Biochemist: How does a small helical binder grip a surface where exposed hydrophobic side chains lie among polar groups and acids? That is the problem at this site on a glycoside hydrolase family 108 protein from Pseudomonadota.

The target sequence is MPTLKTRVINHILKIEGGYVNDPDDRGGETKFGITKKVARAWGYTGQMKDLSRQTAFAIYETNFWDHLCLDAIATLSHKTAAEIADTAVNMGQVRAVLFLQRALNALNNRATLYADIATDGQMGPQTLAALTGYFNARKNDDGETVLVNALNCLQGAKYIDLTTSRETDEKYLFGWMKNRISIL

The starting minibinder, our first parent, is PKYRGGYRRFRRLLRSFNRRFGLLSESEVESALSAADRYSSPEQFLRYVPVILIYMISRYRRR

Folding the sequences together gives this model.
């Protein structure tokens, strides 16, 4: 069975597609959704059209997976790591971390279980300590399920906002709600 | 409040680990330790140990 990391990154590689060089795109040529600037910063020196899937995987491992600290999060909760990764794919890494921070602050019983943290969209020791504190306090109360549900609600609410403001197509909201939210 | 026996033992262990592998500066280690300031029992720190060690490894890999 492939690891969560492998499944998530392979999904990104699939949805981002292959080589694109749109002269109207300020980012320039891309492959697998990776710009030349990002590839060069990682250390890739070849032509963008020749960027291998294996190298693209390594770039996402560094810039997406490790940047979100998903290995560390997974030691506490595999499902929580998966939900954060999903939000980051759909809405960006900063927003995924913001949702986690907001959920943790909301679920700390007025800071009696663990302290409020900054909601700055930056993954780090303060957020990881709060997450550890959450699972210290909520182990016997279906803590994983509650946290994942809270994160899913935040993602769903954001899809509604984006659709209402006409920033995204309504079909993505409908599809997301059909497949990701269940009250039964 | 900050100086429980579990916290002191955890700090020694984490610093010993970092001395062997050199992943973070001393100030970065202290920052990671201070993030668990509300932990007051060895059990709470033991749940945090693998989380912060893996965070340190992830930070190293981003270099």
């Amino acid at each position: 069975m492939p690891t969560l990391k492998t499944r998530v990154i392979n999904h990104i590689l699939k949805i981002e597609g292959g080589y694109v060089n749109d002269p109207d795109d300020r980012g320039g040529e891309t492959k697998f959704g990776i710009t030349k600037k990002v590839a060069r910063a990682w250390g890739y020196t070849g032509q963008m059209k020749d960027l291998s899937r294996q190298t693209a995987f390594a770039i996402y491992e560094t810039n997406f997976w490790d940047h979100l600290c998903l290995d560390a999060i997974a030691t506490l909760s595999h499902k929580t790591a998966a939900e954060i990764a999903d939000t980051a794919v759909n809405m960006g890494q900063v927003r995924a971390v913001l949702f986690l921070q907001r959920a943790l602050n909301a679920l700390n019983n007025r800071a009696t279980l663990y302290a409020d943290i900054a909601t700055d969209g930056q993954m780090g020791p303060q957020t990881l300590a709060a997450l550890t504190g959450y699972f210290n306090a909520r182990k016997n109360d279906d803590g994983e399920t509650v946290l994942v549900n809270a994160l899913n609600c935040l993602q769903g609410a954001k899809y509604i906002d984006l659709t209402t403001s006409r920033e995204t197509d309504e079909k993505y909201l409908f599809g997301w709600m059909k497949n990701r939210i269940s009250i039964l | 409040p900050k100086y429980r026996g579990g916290y002191r033992r955890f700090r020694r262990l984490l610093r010993s680990f970092n001395r062997r592998f050199g992943l973070l500066s001393e100030s970065e280690v202290e920052s990671a330790l201070s993030a668990a300031d509300r932990y007051s029992s060895p059990e709470q720190f033991l749940r945090y140990v693998p989380v912060i060690l893996i965070y340190m490894i992830s930070r190293y890999r981003r270099r």

Structural biologist: Every structure and binding effect here is computed, not measured. The binder's third helix runs across the target from N136, past L128 and L76, to D66 and D71. Its second helix and the connecting loop lie near the target's P125 to T132.

Biochemist: The first candidate is R47Y/S58Y. Binder R47 lies against target T132 and hydrogen-bonds to N136 and the F135 backbone, while binder S58 grazes target D66. Weaker or stronger than the parent?

Structural biologist: Much weaker, the prediction says, and no reliable pose emerges. Losing arginine's hydrogen bonds or crowding position 58 with a ring could each be responsible.

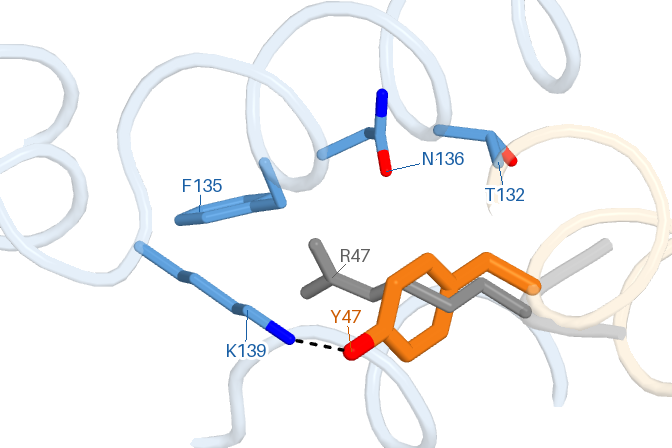
R47Y beside target T132, F135 and N136, with the old side chain gray, the new one orange and target residues blue. Each close-up shows one of several predicted models, with close polar atoms joined by dashes; only those that persist from model to model count as bonds in the text.

Biochemist: Take A35L/Y39T. Binder A35 rests against target P125 and Q126, and Y39 touches T132 and hydrogen-bonds to the A129 backbone. Tighter or looser?

Structural biologist: Far looser in the model, with no settled placement. Leucine may be too large for alanine's space, and threonine cannot reach as far as tyrosine.

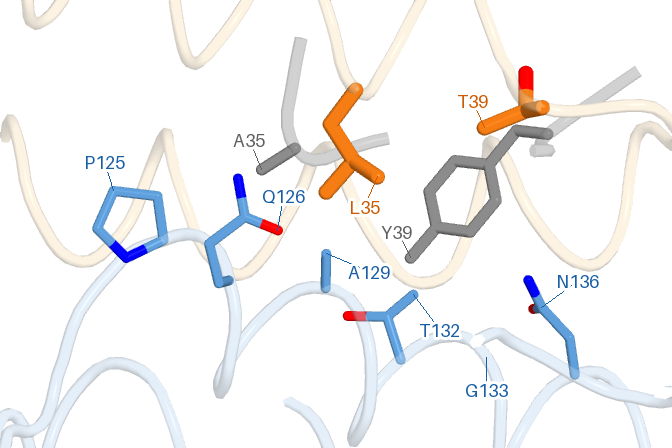
A35L/Y39T laid onto the parent's pose, near target P125, Q126, A129 and T132.

Biochemist: R47E/R61Q removes the binder arginine at target F135 and N136, and another that forms salt bridges with D66 and D71, close to K5. How does it fare?

Structural biologist: It is predicted to fare far worse, and its position is uncertain. Glutamate cannot donate arginine's hydrogen bonds, and neutral glutamine cannot form salt bridges, so both ends of the helix may lose their hold.

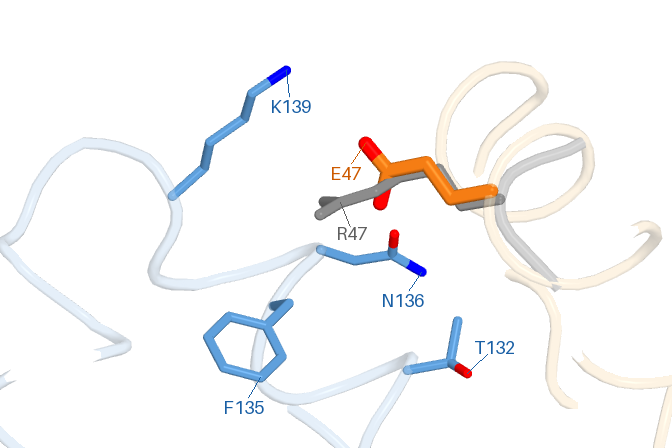
R47E laid onto the parent's pose, near target T132, F135 and N136.

Biochemist: A35I/S58K replaces the binder's alanine at target P125 and Q126 and its serine near D66. The effect on binding?

Structural biologist: Severely impaired, as modelled, with no dependable pose. Lysine looks suited to an acidic neighbor, but both mutations enlarge small residues facing the target, and either might prevent a close approach.

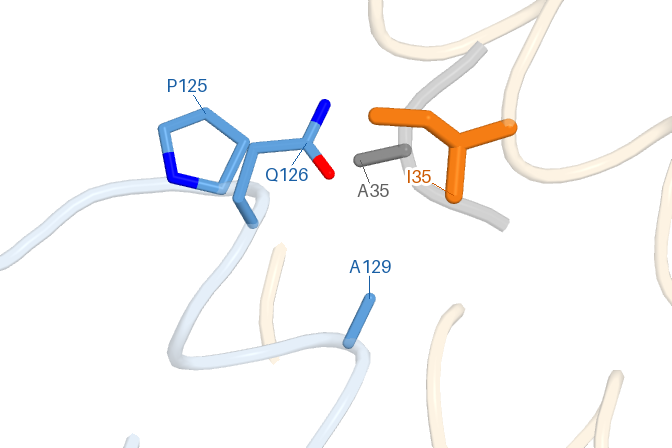
A35I laid onto the parent's pose, beside target P125, Q126 and A129.

Biochemist: In R38I/V51A, the outgoing binder arginine touches target A115, and the valine sits against L76 and L128. Is this a better binder?

Structural biologist: No, it is predicted to be much poorer, and no clear arrangement results. Alanine would leave a gap beside those leucines, though the loss of R38 could matter too.

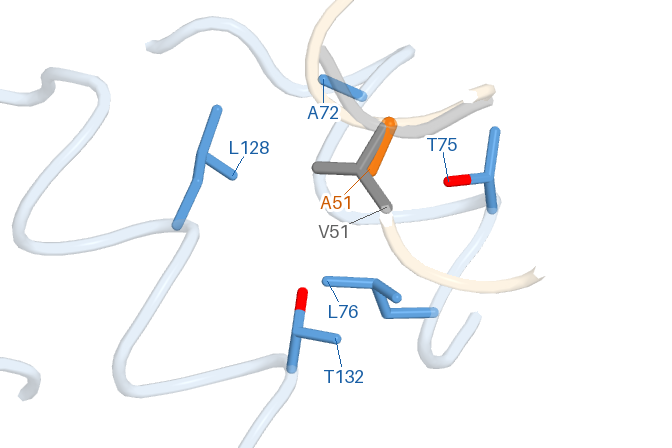
V51A among target A72, T75, L76 and L128.

Biochemist: Y39E/R61Q changes the binder tyrosine at target A129 and T132, along with the arginine paired with D66 and D71. Does affinity improve?

Structural biologist: No, predicted affinity drops sharply, leaving the pose unresolved. A carboxylate probably substitutes poorly for a ring on that uncharged surface, and glutamine again gives up the salt bridges.

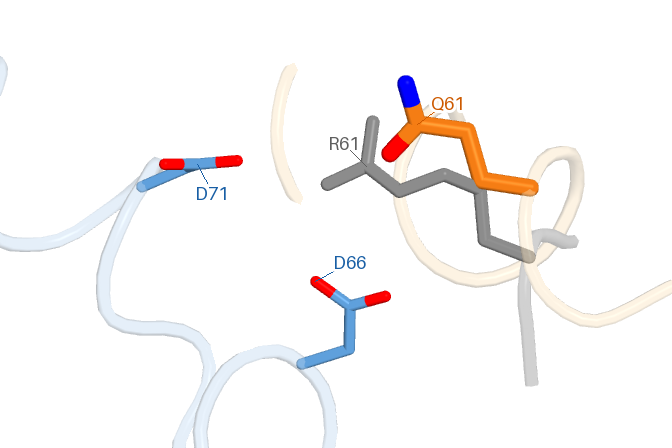
R61Q laid onto the parent's pose, next to target D66 and D71.

Biochemist: Y39F/R62M alters that same tyrosine, with its hydrogen bond to the target's A129 backbone, and binder R62, which leans on target D66 and H67. Weaker or stronger?

Structural biologist: Stronger, by prediction, so this becomes the parent. F39 loses the hydrogen bond but still covers A129 and T132, while M62 keeps D66 and H67 and adds target T62. Binder R38 leaves A115 to hydrogen-bond with Q126, R59 bonds to the M123 backbone, and R47 sits less snugly against N136. Nonpolar contact may suit both mutated positions, but their contributions cannot be separated.

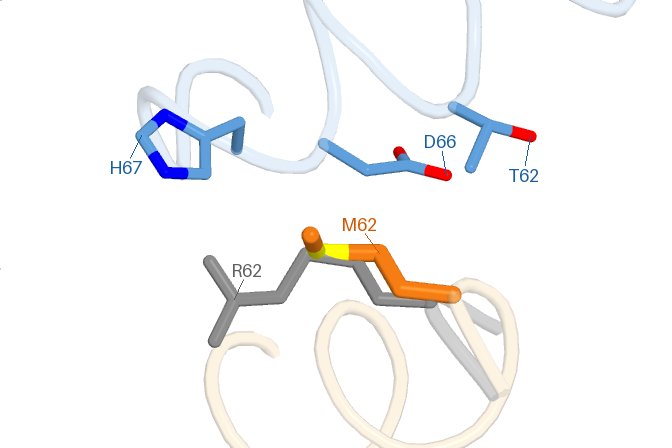
R62M alongside target T62, D66 and H67.

Biochemist: Y55A trims a binder ring that contacts target C69, G124, P125 and L128. Tighter or looser?

Structural biologist: Much looser in the prediction, with no trustworthy pose. This mutation stands alone, so the loss belongs to position 55. A methyl group presumably cannot fill the largely nonpolar space that the ring occupies.

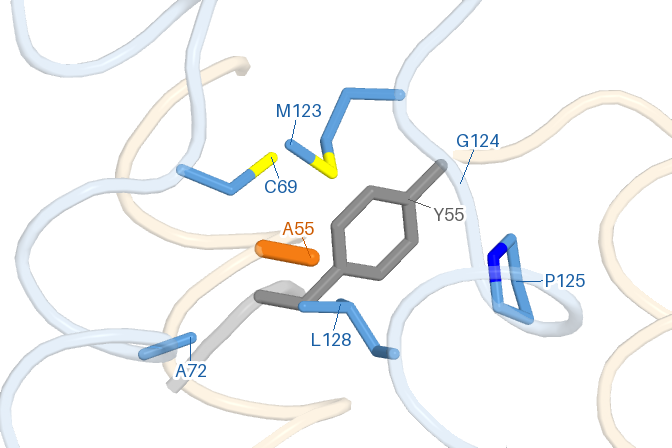
Y55A laid onto the parent's pose, by target C69, G124, P125 and L128.

Biochemist: Q44G removes a binder side chain that rests against target N136. How does that compare with the parent?

Structural biologist: It is predicted to fare better and is carried forward. G44 only brushes T132 and N136, but binder Y48 gains contact with L128 and a hydrogen bond to the P125 backbone. Removing the glutamine may let the helix settle more closely.

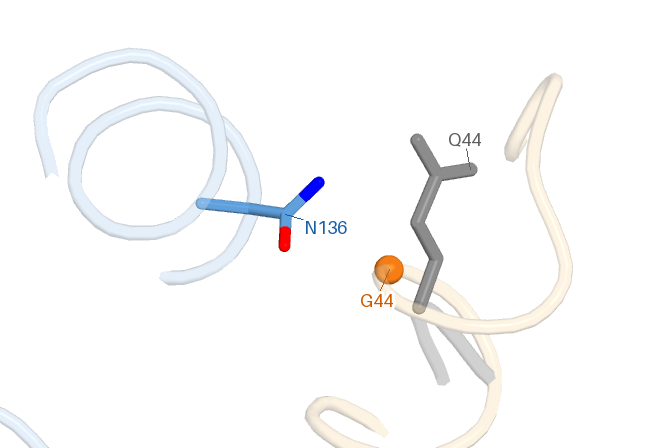
Q44G next to target N136.

Biochemist: F39E puts an acid where the binder's ring covers target A129 and T132. What happens to binding?

Structural biologist: The model has it badly impaired and cannot place the binder with confidence. Glutamate at 39 is now tested alone, and the likely cost is lost ring contact plus a charge with no partner.

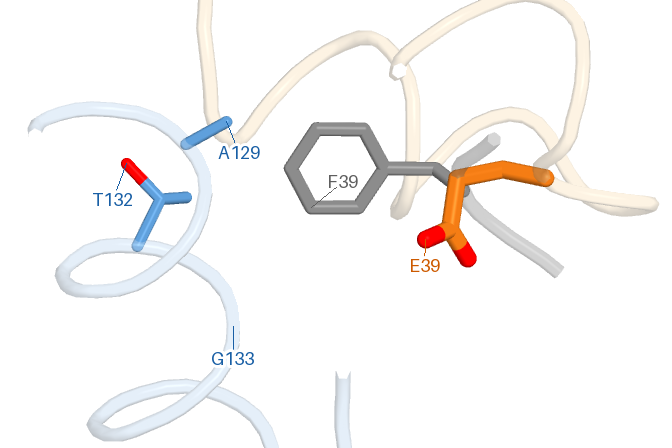
F39E laid onto the parent's pose, facing target A129, T132 and G133.

Biochemist: Consider Y48K/M62A. Binder Y48 bonds to the target's P125 backbone and touches L128, A129 and T132, while M62 meets target T62, D66 and H67. A better binder?

Structural biologist: No, a far poorer one is expected, with no convincing pose. Lysine lacks the ring's broad face and alanine lacks methionine's reach, so either could weaken the packing.

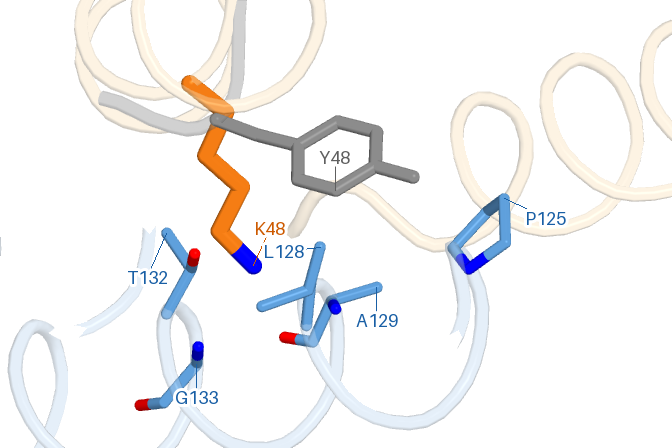
Y48K laid onto the parent's pose, near target P125, L128, A129 and T132.

Biochemist: For S31D/P50R, binder S31 touches target P125 and hydrogen-bonds to Q126, while P50 has no lasting contact. Does affinity improve?

Structural biologist: Yes, computed affinity improves, making this the parent. D31 lies against Q126 and keeps a backbone hydrogen bond to it, and R50 reaches target T75. Binder E28 now touches P125, and R47 hydrogen-bonds to N136. Replacing proline may also steady the third helix, though neither mutation is tested alone.

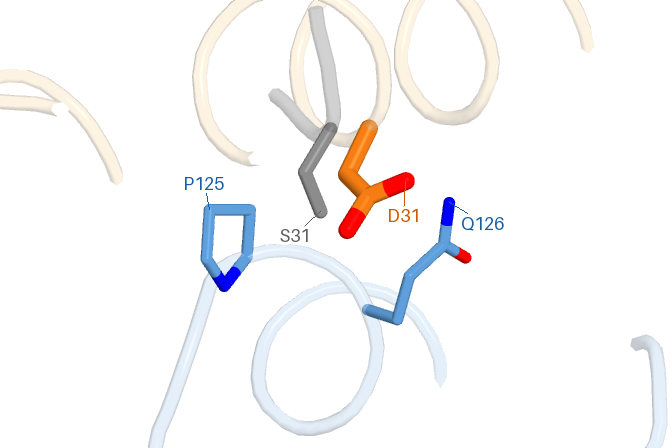
S31D beside target P125 and Q126.

Biochemist: R38T/F39V replaces the binder arginine bonded to target Q126 and the ring on A129 and T132. Weaker or stronger?

Structural biologist: Most likely far weaker, going by the model. T38 makes no consistent contact, and V39 only skims N136. Binder A32 and Y48 lose their respective contact and hydrogen bond with P125, and S34 loses a bond to Q126. The shorter side chains seem to loosen this whole region.

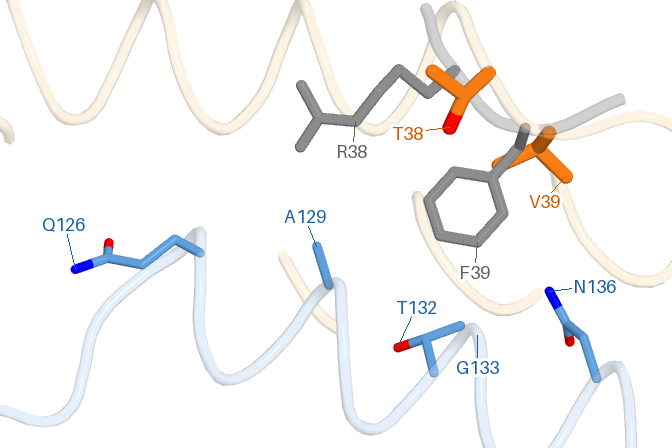
R38T/F39V near target Q126, A129, T132 and N136.

Biochemist: R38L/F39Y changes the same binder pair, at target Q126 and at A129 and T132. Tighter or looser?

Structural biologist: Far looser, as predicted. Y39 restores the hydrogen bond to the A129 backbone and L38 touches target Y114, but binder Y48 loses L128 and its bond to P125. Like the previous candidate, this one gives up R38's bond to Q126, a possible shared cause, although both also change F39.

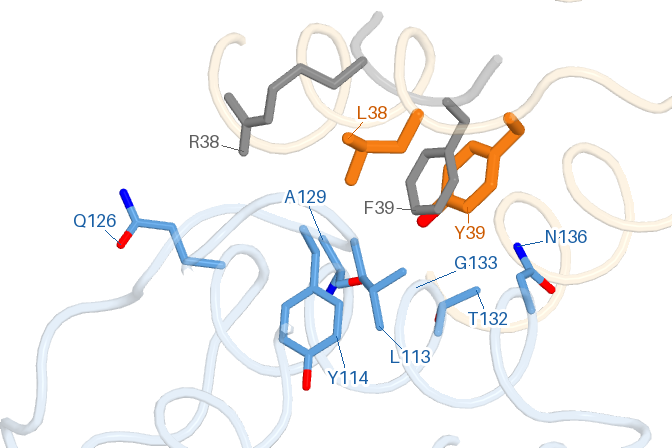
R38L/F39Y among target Y114, Q126, A129 and T132.

Biochemist: S58R swaps the binder serine, now resting against target D66, for arginine. How does it fare?

Structural biologist: Much worse in the prediction, even though R58 forms salt bridges with target E61, D66 and D71. It also approaches the target's positive K5, while binder R61 moves away from K5 and loses its hold on D66. The arginines may compete for one acidic patch. Tyrosine and lysine at 58 also appear in unfavorable candidates, so bulk may be the common problem.

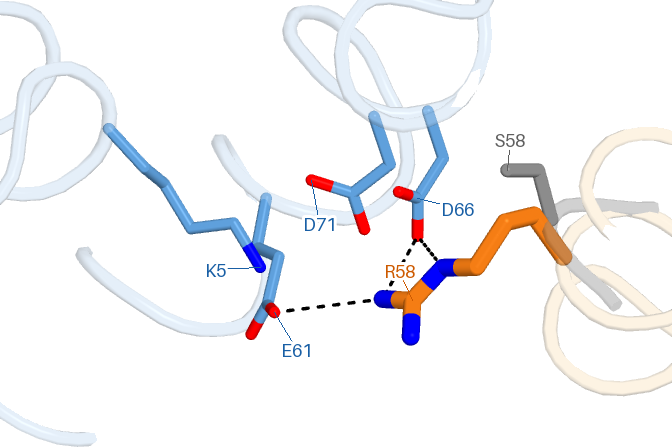
S58R with target K5, E61, D66 and D71.

Biochemist: A35K/Y48R changes a binder alanine now just grazing target Q126 and A129, and the tyrosine spanning P125, L128, A129 and T132. The effect on binding?

Structural biologist: A large predicted loss, without a well-defined pose. Both introduce positive charge against an uncharged stretch. The outcome echoes earlier candidates that enlarge A35 or replace Y48, but neither position is ever changed alone.

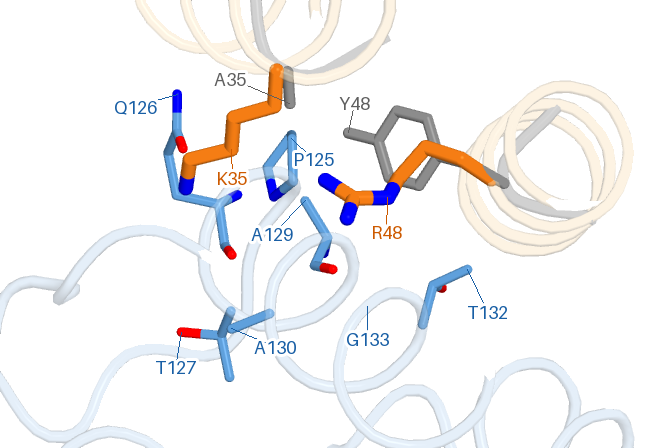
A35K/Y48R laid onto the parent's pose, near target P125, Q126, A129 and T132.

Biochemist: D37G/L53A changes binder residues with no persistent target contact. Is it a better binder?

Structural biologist: Yes, it is predicted to be better, and it is kept. Neither new residue makes steady contact, and binder S34 loses its hydrogen bond to target Q126. The contacts do not explain the gain.

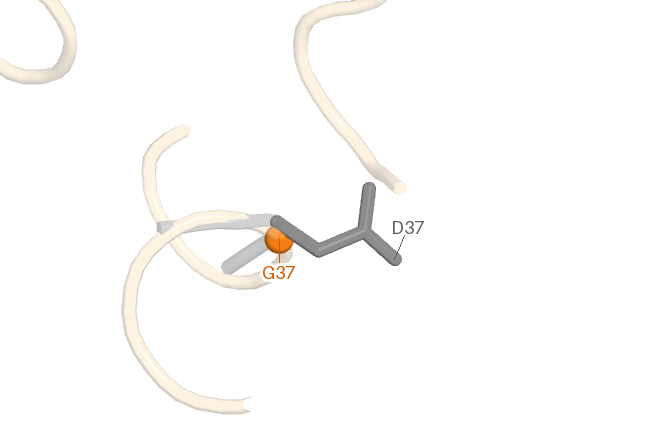
D37G, with no target residue close enough to be drawn.

Biochemist: Which design comes out best overall?

Structural biologist: That one, carrying S31D/D37G/Y39F/Q44G/P50R/L53A/R62M. It is predicted to bind far better than the start, with a confidently modelled interface.

Its sequence is PKYRGGYRRFRRLLRSFNRRFGLLSESEVEDALSAAGRFSSPEGFLRYVRVIAIYMISRYRMR

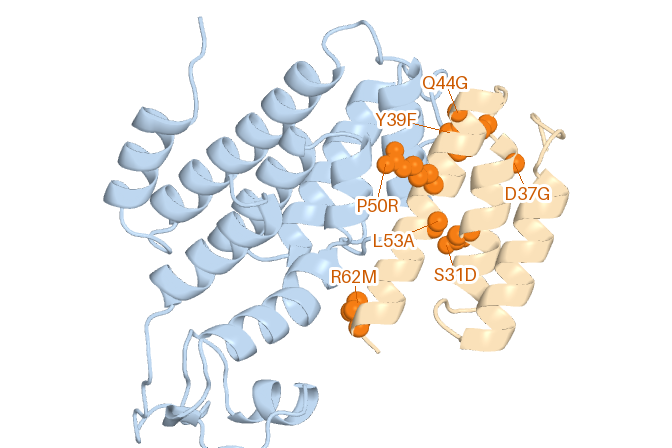
The whole final complex, with the target pale blue, the binder pale orange and side chains that differ from the start as orange spheres.

Biochemist: So what does this target want from a binder?

Structural biologist: The predictions favor a hydrophobic and aromatic center. Binder Y55 and Y48 cover target P125 and L128, V51 meets L76 and L128, I52 touches P125, I54 lies by A72 and T75, and F39 covers A129 and T132. The evidence is clearest at 55 and 39, where single mutations remove the rings.

Around that center, they favor long side chains that reach polar partners: binder R61 for target D66 and D71, R47 for N136 and R38 for Q126. Binder D31 at Q126, R50 at T75 and M62 at H67 also feature, although all this support comes from paired mutations. Glycine is preferred to glutamine at binder position 44, and small residues appear to suit 35 and 58.

The predictions argue against shrinking the rings, putting charges in their place, or adding an arginine at 58 where R61 already serves the target's acids.